Engineer: A tyrosine, with its broad ring and hydrogen-bonding hydroxyl, stands midway along a helix in the site on our target, a phage integrase N-terminal SAM-like domain-containing protein from Clostridium.

The target sequence is: MSELRNKMKMYMELKGYSSITIKYYLRNISNFAKFYNKSPQLLGEKEINGYLYYCITEKQLTERSVNIIYSTLKLLYTKILM

The starting 84-residue minibinder is: MSHRERLERLLRRLARVSPEAARALRRIVARYGPPDEPDGRLDRVLRRLDGLIFVARRQDEGVAFLLRQIAQIYREARAERAAR

A model of the two together, with the target as the first chain:
Amino acid sequence: MSELRNKMKMYMELKGYSSITIKYYLRNISNFAKFYNKSPQLLGEKEINGYLYYCITEKQLTERSVNIIYSTLKLLYTKILM
Amino acid sequence: MSHRERLERLLRRLARVSPEAARALRRIVARYGPPDEPDGRLDRVLRRLDGLIFVARRQDEGVAFLLRQIAQIYREARAERAAR
């Protein structure tokens, strides 16, 4: 997690994301990993969908909040983990 | 066919293609009520369905289509309640 967290943070800083946005994205990644008790490297599209559905049903998050989490995970997998 | 029967048929189809989405929707229905519940919170179900559709359309348009059909049941039930 710390190496992945640092790569994500560095990438977002280079792309000009605000410190507040970076904080939210890093928290979202941490919560996702904790939910499955696994590194995101071991998880895929099925786990992402399951987590987002859980956020909607059990955490009762709004569409806006879920979209931010989805954007976080999309960035992670497409730019950091590839 | 009643709104409840329509929902159950669509839920069975949804479960065949996405057990995760079907499980999520059943929890929403249990929490806020089926479409024929007199005191059901139809707007709450519709708001949660928007979230499920948002997730599904990025991954599987077939699942999103079924969820939209379910949302239509709830919109019809809401309109019927408002007309009374």

Analyst: All structures and binding effects here are computed rather than measured. The starting design has no reliable pose on the target. Every mutation is in the binder, and each step is compared with the best design so far.

Engineer: How does binding shift with aspartate in place of Glu61?

Analyst: It isn't predicted to shift. This helix 4 mutation shortens the side chain but keeps its charge, and the pose remains uncertain.

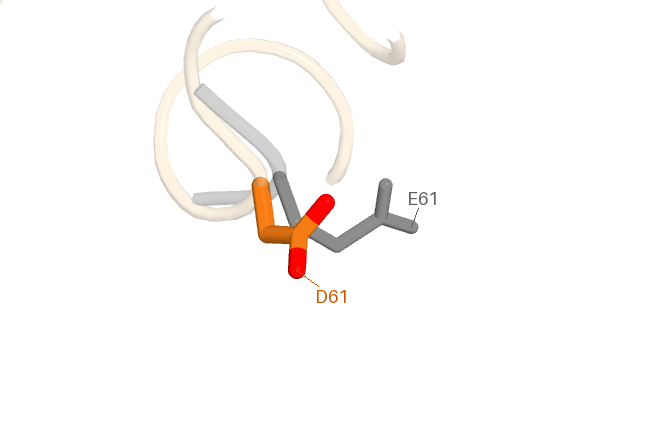
Aspartate replaces Glu61 with no target residue nearby; close-ups show old side chains in gray, new ones in orange and target residues in blue. These views use one predicted model apiece and draw its polar contacts as dashes; the text follows the consensus of the predictions, so the two can differ.

Engineer: Rate asparagine in place of Arg48 and Gln59, phenylalanine in place of Leu52 and proline in place of Ala56.

Analyst: Negative for affinity, by prediction. All lie in helix 3, which proline could disrupt, but without a reliable pose the cause is unclear.

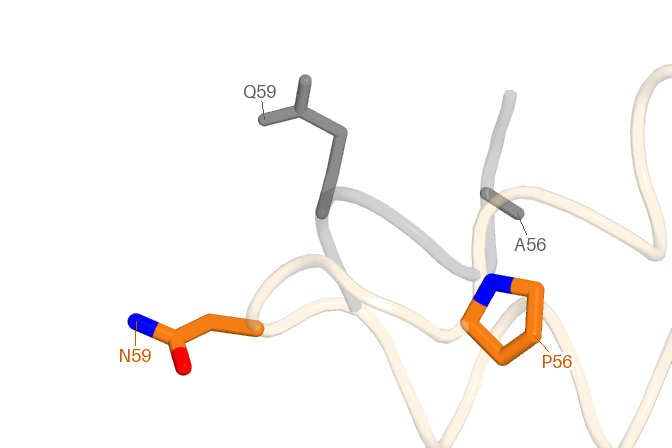
Asparagine replaces Gln59 and proline replaces Ala56, with the old binder laid onto the new pose.

Engineer: Is binding more or less avid with aspartate in place of Glu20, proline in place of Ala24, leucine in place of Tyr32 and threonine in place of Asp50?

Analyst: Less avid, as modelled. Proline may disturb helix 2, though there is still no dependable pose to explain the loss.

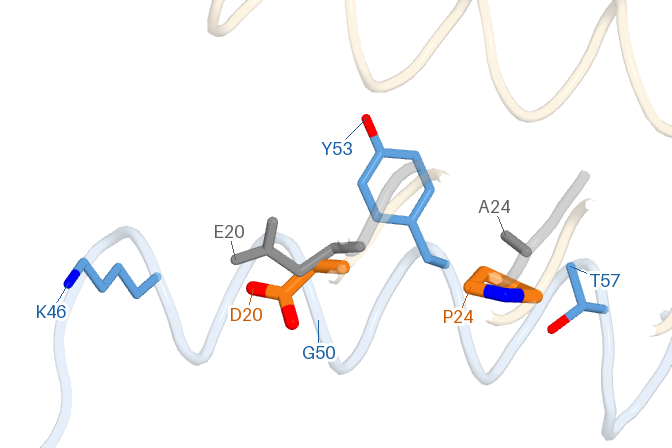
Aspartate replaces Glu20 and proline replaces Ala24, near the target's Lys46, Gly50, Tyr53 and Thr57.

Engineer: What shift comes with alanine in place of Gly51?

Analyst: A predicted upward one, and we keep it. A defined pose appears, with the new methyl group against the target's Ile56 and Glu63. Alanine probably both steadies helix 3 and fills a small space.

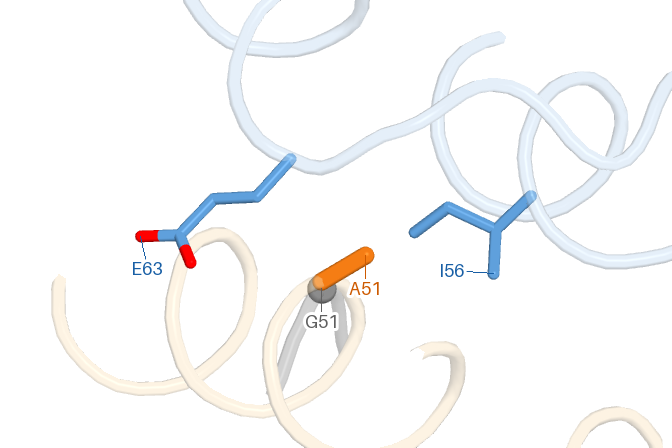
Alanine replaces Gly51 beside the target's Ile56 and Glu63.

Engineer: Rate glutamate in place of Arg27.

Analyst: Predicted negative. From helix 2, the arginine forms a salt bridge with the target's Glu58. Glutamate puts like charges together, which probably accounts for the loss. The binder's Phe54 also leaves the target's Tyr70.

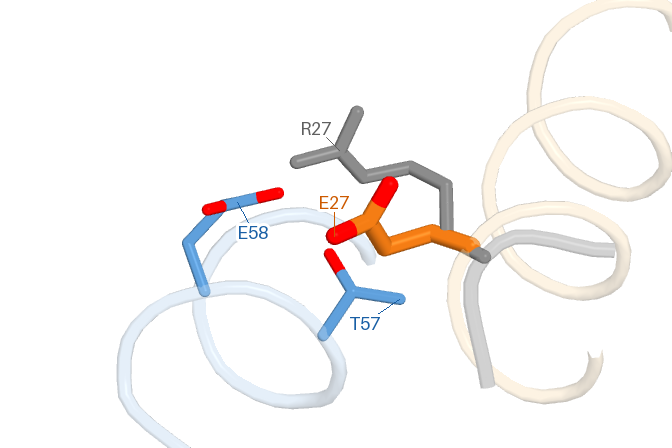
Glutamate replaces Arg27 near the target's Thr57 and Glu58.

Engineer: How avid is binding with asparagine in place of Arg27, glutamate in place of Tyr32, serine in place of Arg48 and leucine in place of Phe54?

Analyst: About equally avid in the model, so nothing is kept. The salt bridge to the target's Glu58 goes, as do hydrogen bonds around its Gln60. Leucine still reaches the target's Glu63 and Asn67, but not Val66 or Tyr70. These losses leave the even result unexplained.

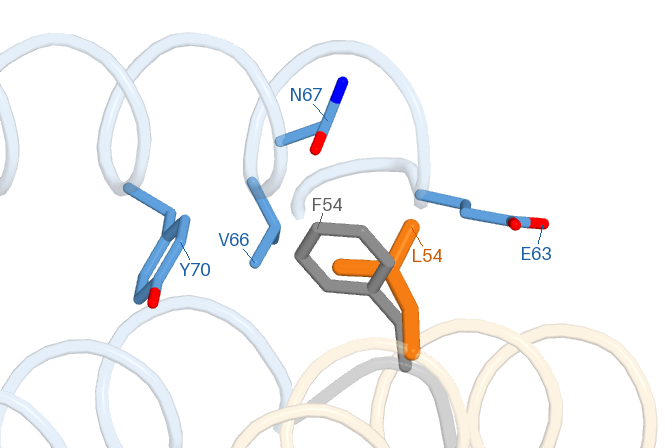
Leucine replaces Phe54 near the target's Glu63, Val66, Asn67 and Tyr70.

Engineer: Does binding shift with leucine in place of Ala24 and aspartate in place of Gln59?

Analyst: Sharply downward, by prediction, and the pose becomes unreliable. Ala24 grazes the target's Thr57, while Gln59 hydrogen-bonds to its Asn49. Leucine may crowd the interface, or aspartate may be repelled by the target's nearby Glu45.

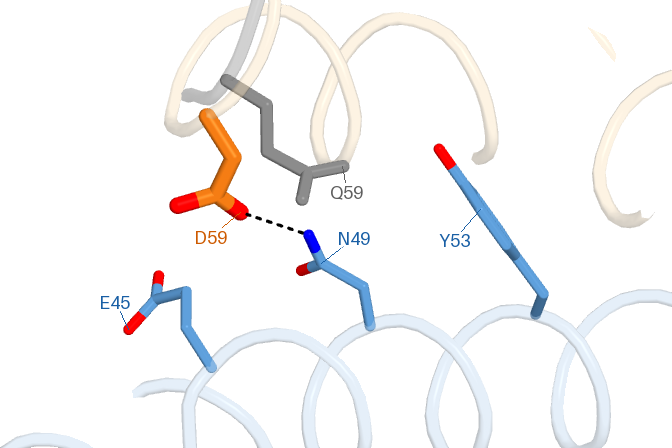
Aspartate replaces Gln59 near the target's Glu45, Asn49 and Tyr53.

Engineer: Rate glutamine in place of Arg58.

Analyst: Strongly positive for predicted affinity, and it carries forward. Both side chains rest on the target's Tyr70, and the binder's neighboring Gln59 now reaches the target's Glu45. A shorter, neutral side chain may seat helix 3 better, though the contacts hardly explain so large a gain.

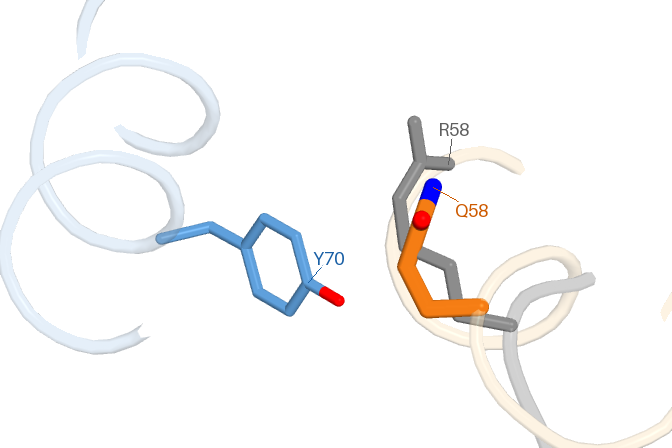
Glutamine replaces Arg58 beside the target's Tyr70.

Engineer: How avid is binding with leucine in place of Ala21 and lysine in place of Val55?

Analyst: Much less avid, as computed, with no trustworthy pose. Ala21 only brushes the target's Tyr53, but Val55 nestles against both Leu52 and Tyr53 of the target. Burying a charge there is a plausible cause, though the bulkier leucine may contribute.

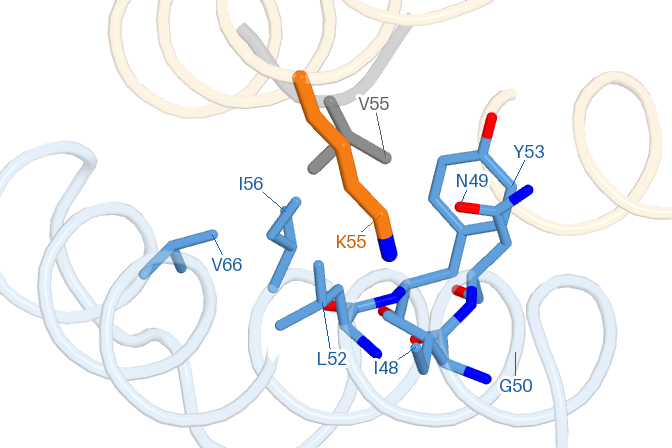
Lysine replaces Val55, laid onto the earlier pose near the target's Leu52, Tyr53 and Ile56.

Engineer: Which way does binding shift with phenylalanine in place of Gln58?

Analyst: Steeply downward, by prediction. The ring still meets the target's Tyr70, but the binder's Gln59 trades the target's Glu45 for a hydrogen bond to Tyr53. Since arginine also fares worse than glutamine, this position may dislike bulk.

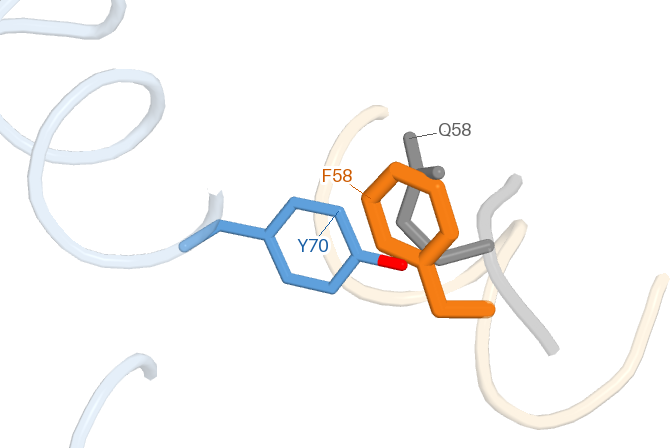
Phenylalanine replaces Gln58 beside the target's Tyr70.

Engineer: Rate tyrosine in place of Ala24 and histidine in place of Arg31.

Analyst: Strongly negative in the model, and the pose is no longer dependable. Ala24 lies against the target's Tyr53, and Arg31 against its Gln60. A large ring may not fit where a methyl group sits, but neither mutation is tested alone.

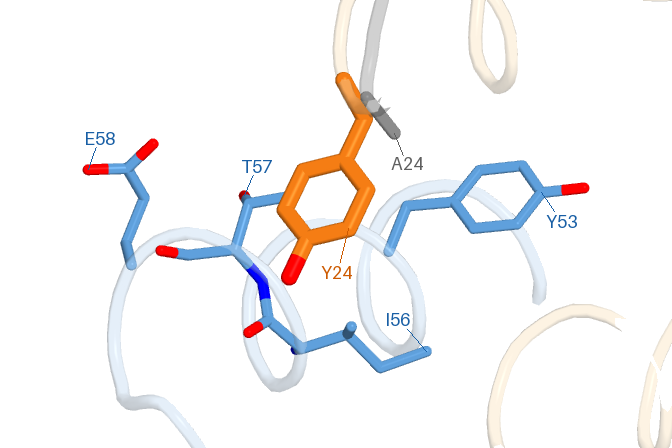
Tyrosine replaces Ala24, laid onto the earlier pose near the target's Tyr53, Ile56, Thr57 and Glu58.

Engineer: How avid is binding with asparagine in place of Asp50?

Analyst: Less avid, by prediction. The aspartate in helix 3 sits near a like charge, the target's Glu63, which the neutral asparagine only skims. Removing repulsion ought to help, so the contacts don't explain this.

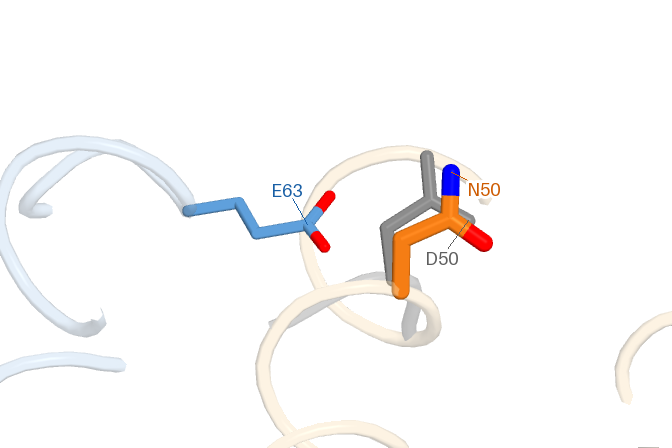
Asparagine replaces Asp50 near the target's Glu63.

Engineer: Does binding shift with histidine in place of Tyr32 and asparagine in place of Arg48?

Analyst: It is predicted to shift upward, and both stay. Histidine preserves the hydrogen bond to the target's Gln60. Asparagine gives up arginine's bonds to the backbone of the target's Gln60 and Leu61, but bonds to Gln60 itself and still touches Ile56. The binder's Arg27 also settles onto the target's Thr57. Compact polar groups may suit this loop, though the credit can't be divided.

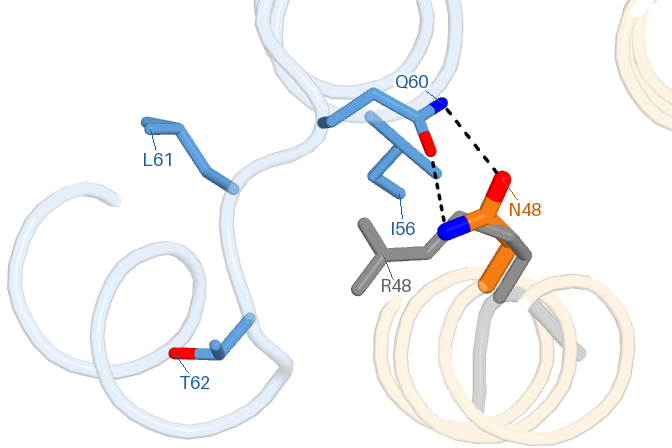
Asparagine replaces Arg48 near the target's Ile56, Gln60, Leu61 and Thr62.

Engineer: Rate valine in place of Leu52 and asparagine in place of Phe54.

Analyst: Strongly negative, as modelled. Valine retains contact with the target's Tyr53 and Ile56. Asparagine swaps the ring's packing across the target's Glu63, Val66, Asn67 and Tyr70 for a hydrogen bond to Asn67, and the binder's contacts with the target's Gln60 fall away. Lost hydrophobic surface at either position could be responsible.

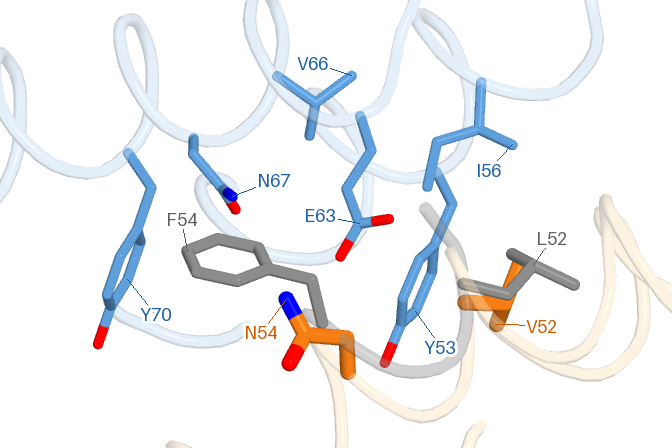
Asparagine replaces Phe54 and valine replaces Leu52, near the target's Tyr53, Ile56, Val66, Asn67 and Tyr70.

Engineer: How avid is binding with alanine in place of Ile70?

Analyst: About equally avid, by prediction, so the isoleucine stays. Neither side chain makes lasting contact with the target from this spot in helix 4.

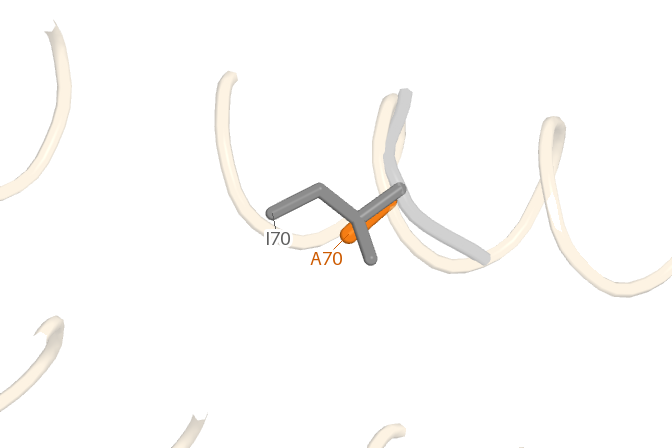
Alanine replaces Ile70, with no target residue close enough to draw.

Engineer: What shift comes with arginine in place of Glu20, threonine in place of Ala24, leucine in place of Asn48 and isoleucine in place of Gln59?

Analyst: A large predicted drop, leaving no reliable pose. Glu20 and Ala24 rest on the target's Tyr53, Asn48 bonds to its Gln60, and Gln59 to its Glu45 and Asn49. Leucine and isoleucine side chains cannot make those bonds, and position 24 grows again, so several causes are possible.

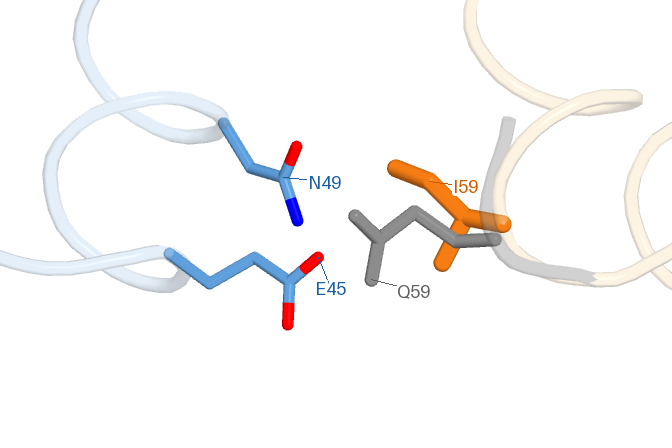
Isoleucine replaces Gln59, laid onto the earlier pose near the target's Glu45 and Asn49.

Engineer: Rate aspartate in place of Ile28.

Analyst: Strongly negative for predicted affinity. Aspartate still touches the target's Thr57, but the binder's Arg27 loses that contact, and its Arg31 and His32 release the target's Gln60. A charge in this hydrophobic position probably unseats helix 2.

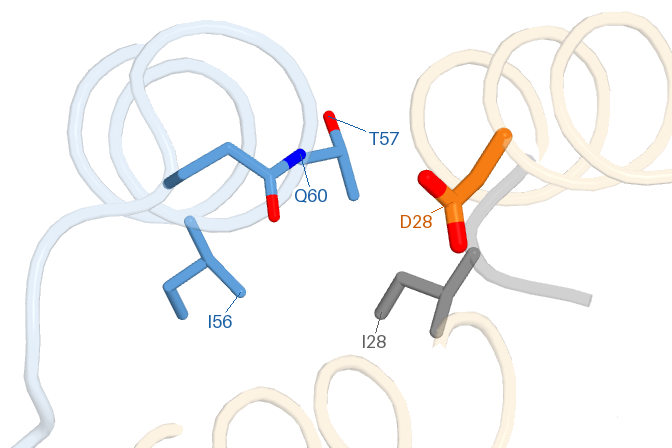
Aspartate replaces Ile28 near the target's Ile56, Thr57 and Gln60.

Engineer: How avid is binding with valine in place of Ile53, glycine in place of Ala56, isoleucine in place of Val63 and phenylalanine in place of Leu67?

Analyst: More avid, as computed, and all carry forward. None of the old side chains touches the target steadily. Now Phe67 reaches from helix 4 onto the target's Tyr53, which Gly56 and Ile63 graze, while Val53 stays clear. The binder's Gln59 moves its hydrogen bonding from the target's Glu45 and Asn49 to that tyrosine. Enclosing the ring may be the benefit, but no mutation is isolated.

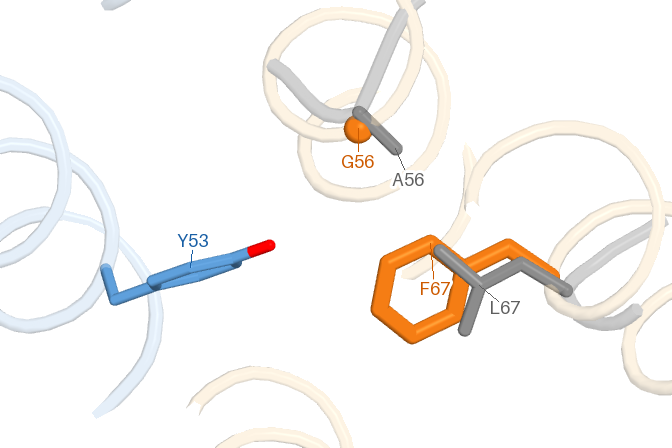
Phenylalanine replaces Leu67 and glycine replaces Ala56 beside the target's Tyr53.

Engineer: Does binding shift with tyrosine in place of Phe54 and glycine in place of Gln59?

Analyst: No real shift is predicted, so neither is kept. Tyrosine retains the ring's packing, reaches the target's Glu63 and adds a hydrogen bond to its Asn67. Glycine gives up contact with the target's Asn49 and Tyr53, and the binder's Arg31 loses its salt bridge to the target's Glu58. Gains and losses may cancel.

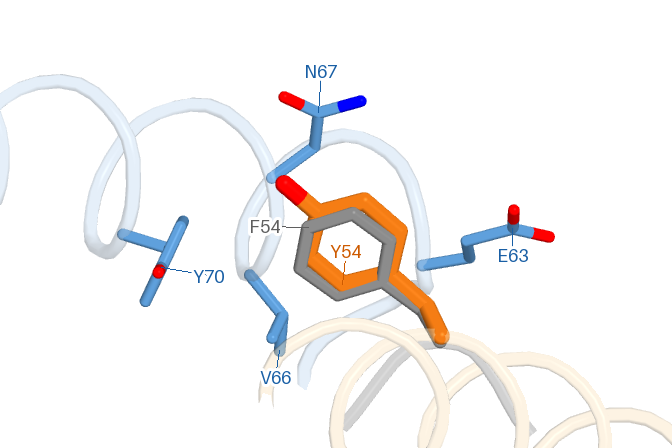
Tyrosine replaces Phe54 near the target's Glu63, Val66, Asn67 and Tyr70.

Engineer: Which design is best overall?

Analyst: The one carrying His32, Asn48, Ala51, Val53, Gly56, Gln58, Ile63 and Phe67. It has a confidently modelled interface and is predicted to bind far better than the start.

Its sequence is: MSHRERLERLLRRLARVSPEAARALRRIVARHGPPDEPDGRLDRVLRNLDALVFVGRQQDEGIAFLFRQIAQIYREARAERAAR

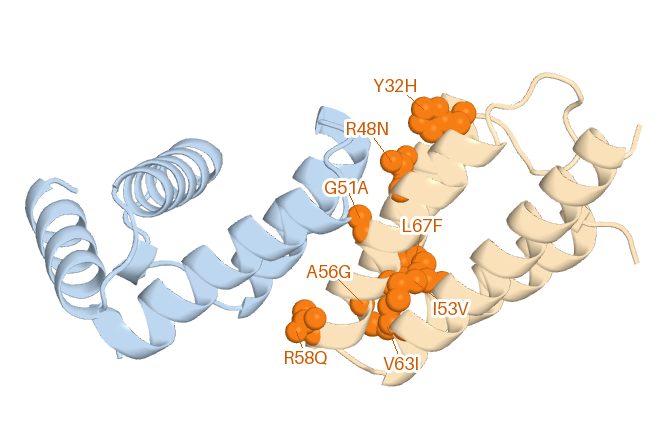
The final complex shows the target in pale blue and the binder in pale orange, with side chains that differ from the start as orange spheres.

Engineer: What does this target want from a binder?

Analyst: The predictions favor surrounding the target's Tyr53 with the binder's hydrophobic Leu52, Val55 and Phe67, alongside Glu20, Gln59 and a small Ala24. They favor alanine at binder position 51 against the target's Ile56, isoleucine at 28 against its Thr57, and glutamine at 58 against its Tyr70. Position 54 suits a ring across the target's Val66, Asn67 and Tyr70, though leucine is tolerated in one combination. At the polar edge, the binder's Arg27 and Arg31 pair with the target's Glu58, while His32 and Asn48 bond to its Gln60.

In the binder, the predictions argue against acidic side chains at 27 or 28, bulk at 58 and asparagine in place of Asp50. Less certainly, because these come with other mutations, they discourage enlarging Ala24, a charge at 55, a small polar residue at 54 and proline within the helices.